Nanobody substitutions against a Clostridium PRD domain-containing protein

Target, a PRD domain-containing protein from Clostridium (possibly a single domain of it): MNLMTRLVILKDAGQIDQNIHGDIIKIIDMFDEKYNIKLTEENASMLITHLAISFKRIKIGETVNPIEEIMYEEIRADKNYKKAEAIFKDIEVTIGKSINDNEKGFIIMHLCSLLHNEDTDKNTDENIIKDV

Starting nanobody, numbered sequentially along the chain: EVQLLESGGGEVQPGGSLRLSCAASGFTFSDGAMHWYRQAPGKQREWVSTIMYGGPAFYASSVKGRFTISRDNAKNTLYLQMSSLRAEDTAVYYCAKTKRESGFSRADLYWGQGTLVTVKP

Predicted complex (target, then binder):
């Protein structure tokens, strides 16, 4: 399965609408254009699914309980936190919408996961790898 | 419909190791984080570790470097490898799964029945 098929399945199941589908496509393009990260089913299925469901919750006025403070402390201590927060802001800019703090924590966790795996792939030859 | 069944608890000496398992079933939509929590006698249930589906893991500072969470997605089974066990690790250990995408409140989790880990004094 690829990310586009995943999004179609979510839309067909009534989990997202065409506007949310379009917003996710813009986010995928932003990752490639601004961060040189190509999102795939393998590296981003969970991130994309979380974004889609989060955007559905926001659209219908549903809220989630906040992440536990002790968990969020570990997220803020992650080496990728600052970059994940910058990407989160770019997601908000890309879709033209603010995302509430309760959703932000979960999205940041997924962004840290993506960035961790990206760092691992680029650092397999740790002495020669230079990121862009 | 969601069922979580922990196993692997038991008695161990300080410095010893145990591997906990959690067999999960009944998912119609299975994306989400899985967690280990623990509850020592007379204390509130506390977060131990979280693993993202297919992703990295996060740990409470009290268990970092000693515990490893892992997941076998084909078997829908969550693991906690515990080593360098200490008396303060004595607790009932609970497997938990997020009820909703992005929900991590204790009210938003499915819980197992727990498995007892006793680290002898």

All structures and outcomes here come from computational prediction, and none from laboratory measurement.

1. What does p.Pro56Leu, in the binder's CDR2, do to the starting design? Result: predicted affinity is much higher, and the substitution is kept. Proline rests against target Ser113 and His116, while leucine also reaches Cys112. Its longer nonpolar side chain probably covers this helix better, although binder Ser105 loses a hydrogen bond to target Asn65.

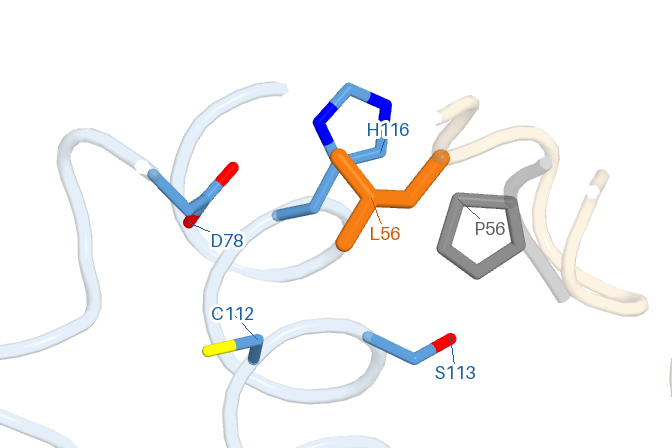
The p.Pro56Leu site, with the old side chain gray, the new one orange, and target Asp78, Cys112, Ser113 and His116 blue. Dashes in these pictures mark polar contacts in a single prediction; only those that persist from model to model count as bonds in the text.

2. How does leucine's isomer compare, in p.Leu56Ile? Result: predicted affinity is lower than for the best design so far. Both residues meet target Cys112, Ser113 and His116, so the contacts alone do not explain the difference. Branching next to the backbone may fit less comfortably.

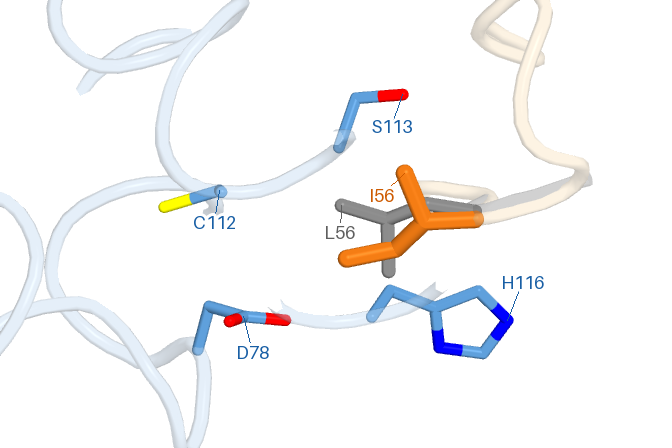
The p.Leu56Ile substitution beside target Cys112, Ser113 and His116.

3. What if p.Leu56Gln comes with p.Ser102Tyr, p.Ser105Asn and p.Asp108Gly in CDR3? Result: this candidate has much lower predicted affinity. Glutamine hydrogen-bonds to target Asp78 and His116 but leaves Cys112, and tyrosine settles against target Thr49 and Ile53. Binder positions 105 and 108 lose touch with target Asn65, the nanobody shifts, and its Arg106 loses a salt bridge to target Glu68. No single substitution can be blamed.

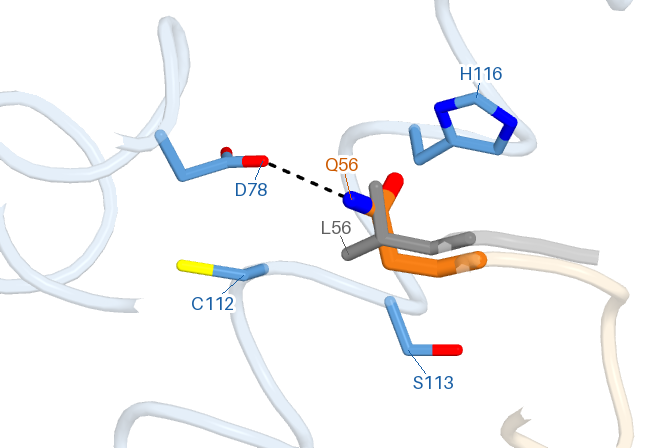
The p.Leu56Gln substitution with target Asp78, Cys112, Ser113 and His116.

4. How does a small polar side chain fare, with p.Leu56Ser? Result: predicted affinity is much lower. Serine retains target Ser113 but gives up Cys112 and His116, and binder Phe58 parts from target Glu74. Serine seems too short to cover the patch.

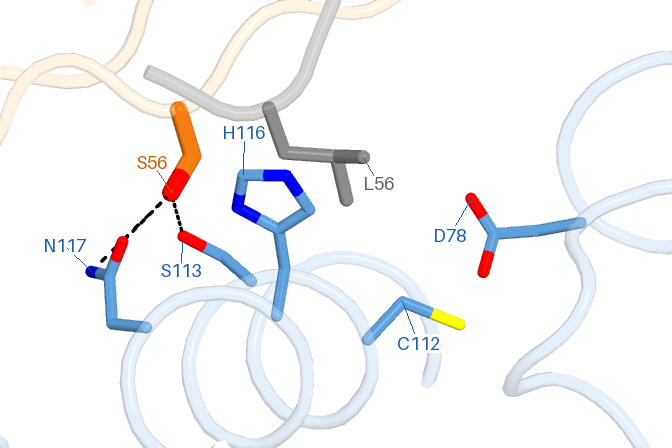
The p.Leu56Ser substitution near target Cys112, Ser113 and His116.

5. And the slightly larger threonine of p.Leu56Thr? Result: lower predicted affinity, so leucine stays. Threonine touches target Ser113 and His116 and hydrogen-bonds to Ser113, but misses Cys112, and binder Phe58 again leaves target Glu74. Hydrogen bonding apparently does not replace leucine's nonpolar fit.

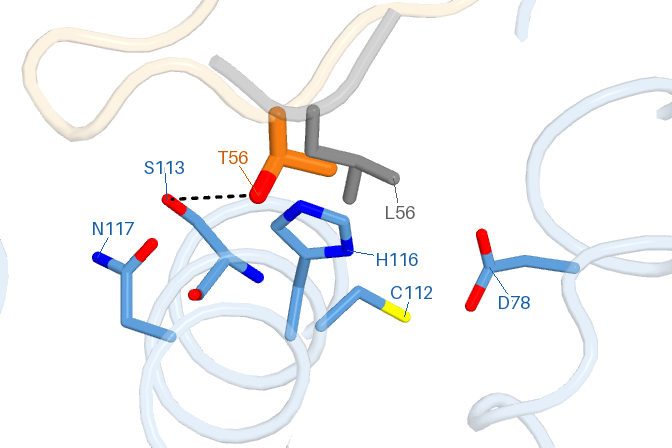
Target Cys112, Ser113 and His116 around p.Leu56Thr.

6. What follows from exchanging a CDR3 ring for a branched chain, p.Phe104Ile? Result: predicted affinity comes out lower. Phenylalanine lies against the hydrophobic target residues Met71, Phe106 and Met109, whereas isoleucine finds no lasting partner. Binder Phe58 also loses target Met109, and binder Arg106 its salt bridge. Being hydrophobic is evidently not sufficient here.

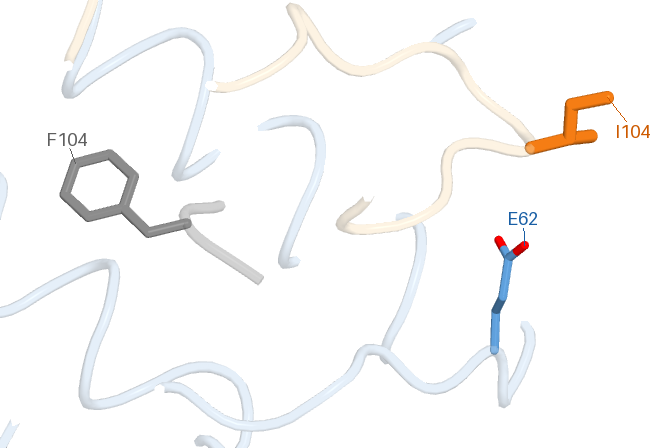
The p.Phe104Ile substitution with target Glu62, the old binder overlaid on the new pose.

7. What happens when p.Arg100Gly removes a CDR3 side chain? Result: predicted affinity is higher, making this the best design so far. Arginine only grazes target Thr49, and glycine has no persistent contact. The gains lie elsewhere: binder Tyr37 packs against target Glu68, and binder Ile51 and Ile69 engage target Asn127. Removing bulk or charge may let the nanobody settle differently.

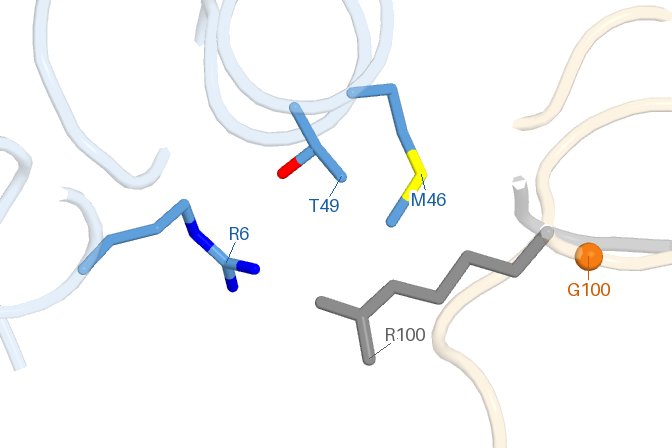
The p.Arg100Gly substitution near target Arg6, Met46 and Thr49.

8. What does extra bulk in CDR1 do, as in p.Ala33Ile? Result: the candidate has higher predicted affinity and is carried forward. Alanine has no regular partner, and isoleucine merely brushes target His110, so the effect may be indirect. Binder Tyr53, Glu101 and Phe104 gain packing with target Ser113, His50 and Met71, respectively, while binder Tyr37 and Ile51 let go of target Glu68 and Asn127.

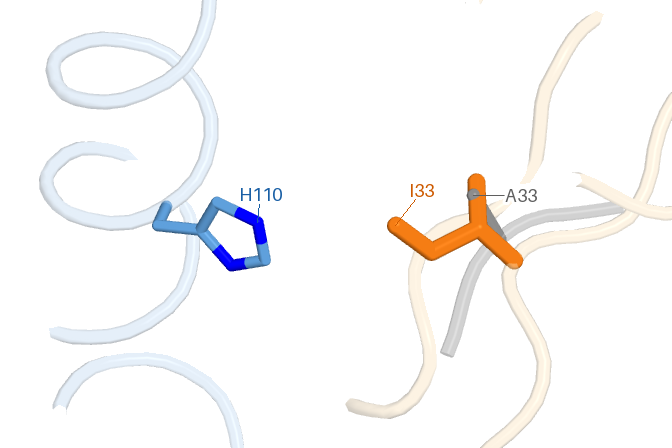
The p.Ala33Ile substitution beside target His110.

9. How does the design respond to a much smaller side chain, p.Phe104Ser? Result: predicted affinity is about the same, and phenylalanine stays. Packing against target Ile67, Met71, Phe106 and Met109 dwindles to light touches, and other contacts go too, though binder Tyr37 regains a hydrogen bond to target Glu68. The contacts do not readily explain this tolerance.

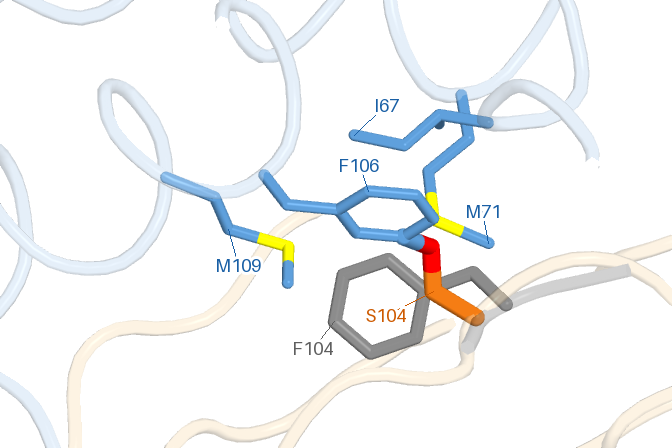
Target Ile67, Met71, Phe106 and Met109 around p.Phe104Ser.

10. What comes of combining p.Gly54Gln in CDR2 with p.Thr98Ala, p.Glu101Ser and p.Phe104Met in CDR3? Result: predicted affinity is higher, and all four are kept. Where glycine skims the surface, glutamine hydrogen-bonds to target Ser113 and the Asn43 backbone and rests on Asn117. Serine hydrogen-bonds to target His50 and keeps a backbone bond to His110, while position 98 stays out of contact. Flexible methionine covers the same hydrophobic patch as phenylalanine and adds a bond between its backbone and that of target Glu68. The credit belongs to the group.

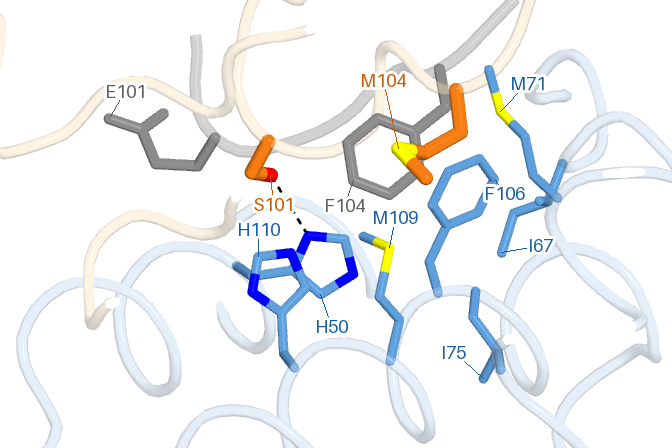
The p.Phe104Met and p.Glu101Ser substitutions with target His50, Ile67, Met71, Phe106, Met109 and His110.

11. How does a hydroxyl-bearing ring do, with p.Met104Tyr? Result: it gives lower predicted affinity. Tyrosine holds target Phe106 and Met109 but loses Ile67 and Met71, and the backbone bonds from binder positions 104 and 106 to target Glu68 disappear. Its shape may move the loop out of register.

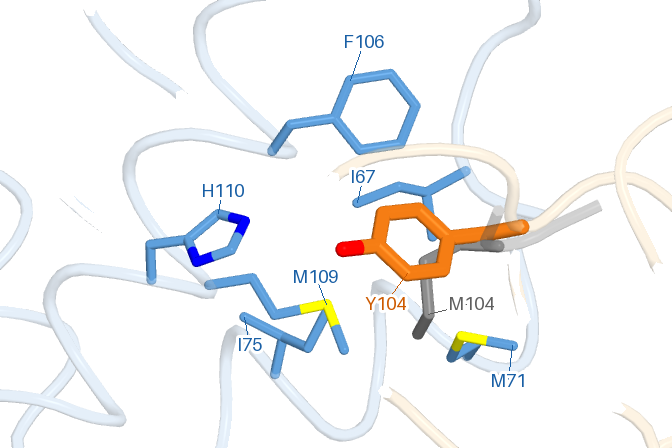
The p.Met104Tyr substitution among target Ile67, Met71, Phe106 and Met109.

12. What about p.Ile33Val in CDR1 together with p.Ser101Asp, p.Ser102Asp and p.Arg106Lys in CDR3? Result: predicted affinity is lower. Both aspartates hydrogen-bond to target His50, but valine falls out of contact and lysine does not reproduce arginine's salt bridge to target Glu68. Backbone bonds to target Glu68 and His110 also vanish. Any of these changes could contribute.

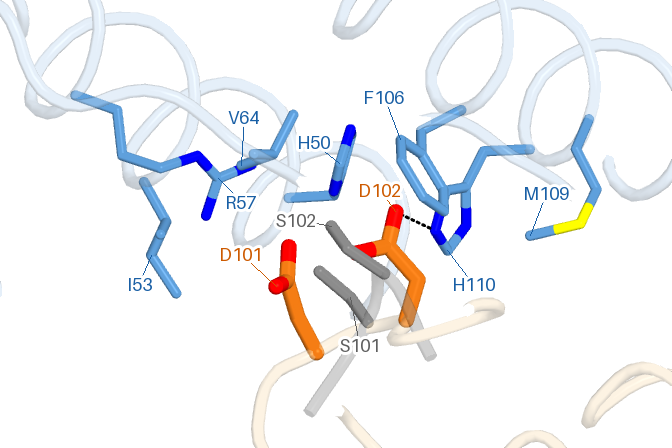
The p.Ser101Asp and p.Ser102Asp substitutions near target His50, Phe106 and His110.

13. What is the effect of removing a CDR3 charge through p.Arg106Tyr? Result: predicted affinity is essentially unchanged, and arginine is retained. Tyrosine loses the salt bridge to target Glu68 but preserves the backbone hydrogen bond to it, which suggests that the charge is dispensable.

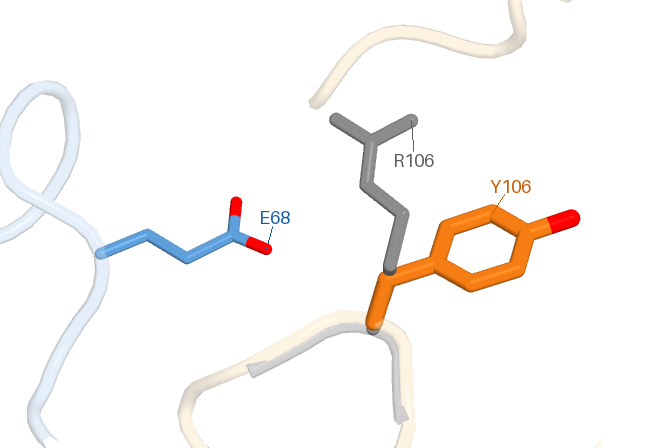
The p.Arg106Tyr substitution beside target Glu68.

14. What if a branch moves along the side chain in CDR1, p.Ile33Leu? Result: lower predicted affinity. Isoleucine lightly touches target Met109 and His110. Leucine sits more firmly on Met109, but binder Ser101 loses its backbone bond to target His110. The added packing may come at a neighbour's expense.

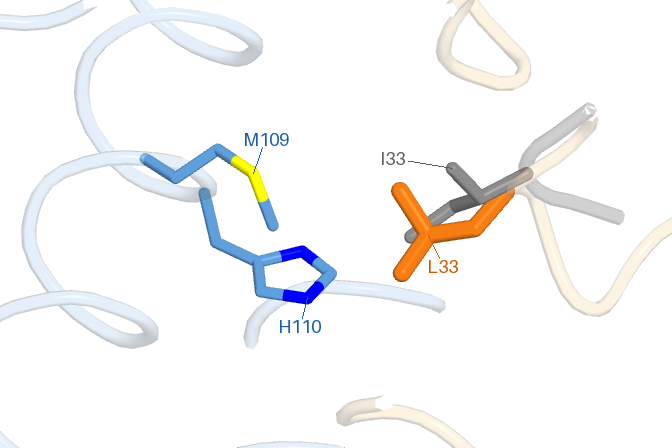
Target Met109 and His110 next to p.Ile33Leu.

15. How does p.Phe58Ser, in CDR2, affect the design? Result: predicted affinity is lower. The ring lies across target Glu74 and Ile75, whereas serine scarcely reaches Glu74. Lost coverage of this helix is the likely cause.

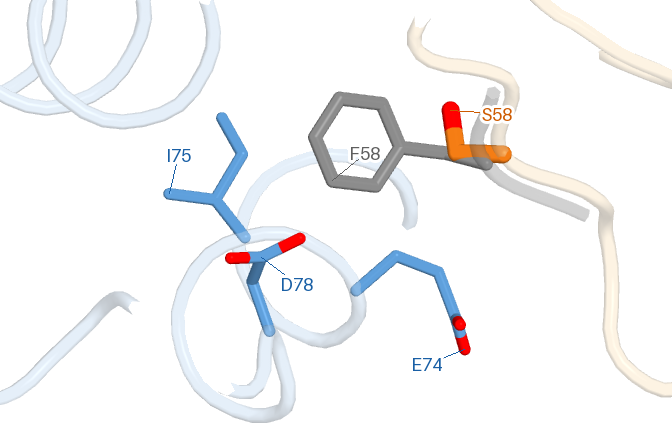
The p.Phe58Ser substitution with target Glu74, Ile75 and Asp78.

16. And a positive charge there, p.Phe58Lys? Result: this candidate also has lower predicted affinity, so phenylalanine remains. Lysine keeps contact with target Glu74 and forms a salt bridge with Asp78, but abandons Ile75. The charge pair appears to be worth less than the ring's packing.

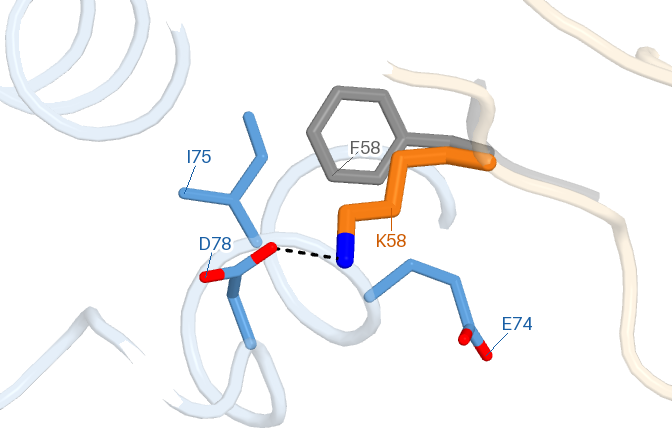
Target Glu74, Ile75 and Asp78 around p.Phe58Lys.

17. What does swapping an acid for a nonpolar residue in CDR1, p.Asp31Val, bring? Result: predicted affinity stays about level, and the substitution is not kept. Either side chain leans on target Met46, so this contact seems indifferent to the charge.

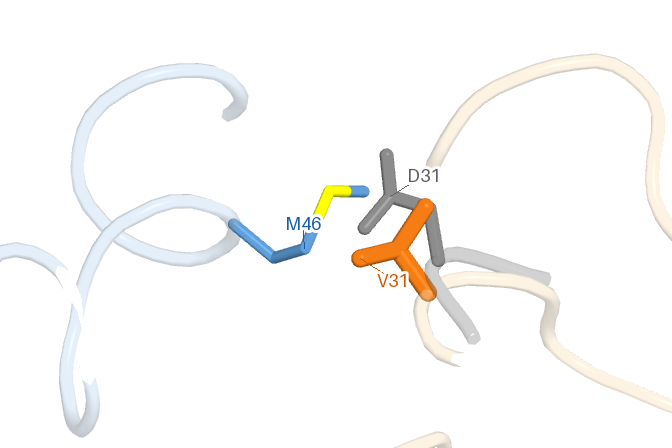
The p.Asp31Val substitution beside target Met46.

18. How does an acid fare in CDR2, with p.Leu56Glu? Result: predicted affinity is much lower. Glutamate keeps leucine's contacts with target Cys112 and His116 and hydrogen-bonds to the Ser113 backbone, but it brings negative charge close to target Asp78. Repulsion, along with the cost of shielding a charge from water, probably outweighs the new bond.

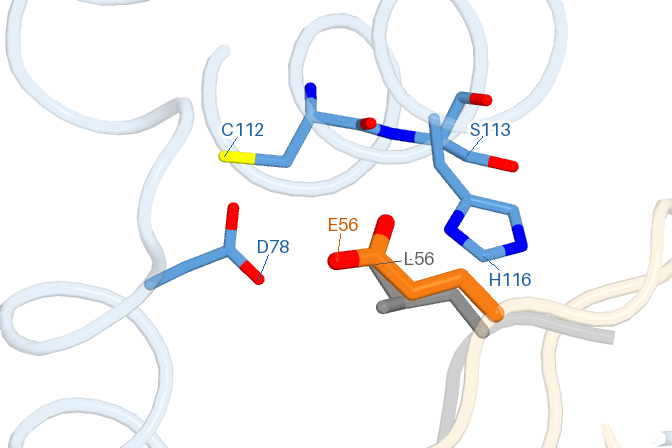
The p.Leu56Glu substitution with target Asp78, Cys112, Ser113 and His116.

The best design overall is candidate 10, carrying p.Ala33Ile, p.Gly54Gln, p.Pro56Leu, p.Thr98Ala, p.Arg100Gly, p.Glu101Ser and p.Phe104Met. Its predicted affinity is much higher than that of the start, and its interface is modelled with confidence.

Final sequence: EVQLLESGGGEVQPGGSLRLSCAASGFTFSDGIMHWYRQAPGKQREWVSTIMYQGLAFYASSVKGRFTISRDNAKNTLYLQMSSLRAEDTAVYYCAKAKGSSGMSRADLYWGQGTLVTVKP

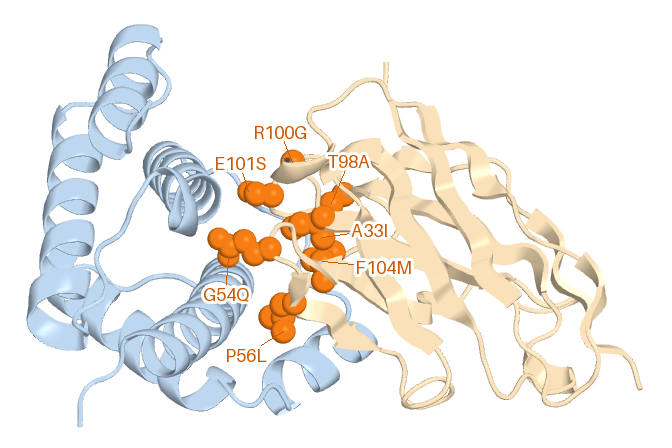
The whole final complex, with the target pale blue, the binder pale orange, and side chains that differ from the start as orange spheres.

So what does this target want from a binder? In CDR2, the predictions favor nonpolar coverage of its helices: leucine at 56 against target Cys112 and His116, and phenylalanine at 58 across target Glu74 and Ile75. They also favor isoleucine at binder position 33 and glycine at 100, probably for indirect reasons.

Binder Gln54, Ser101 and Met104 are favored as part of a group. The first two supply hydrogen bonds, while methionine covers target Ile67, Met71, Phe106 and Met109, although serine matches phenylalanine there in an earlier design. The binder's framework adds Trp47 against target Ile70 and Met71, and Lys64 paired with target Glu74, but neither is varied. Binder position 31 tolerates valine, and 106 tolerates tyrosine.

The predictions disfavor proline, isoleucine, small polar residues or glutamate at 56, serine or lysine at 58, leucine at 33, and isoleucine or tyrosine at 104. At 56 and 58 in particular, they favor a well-fitting nonpolar side chain over an added hydrogen bond or salt bridge.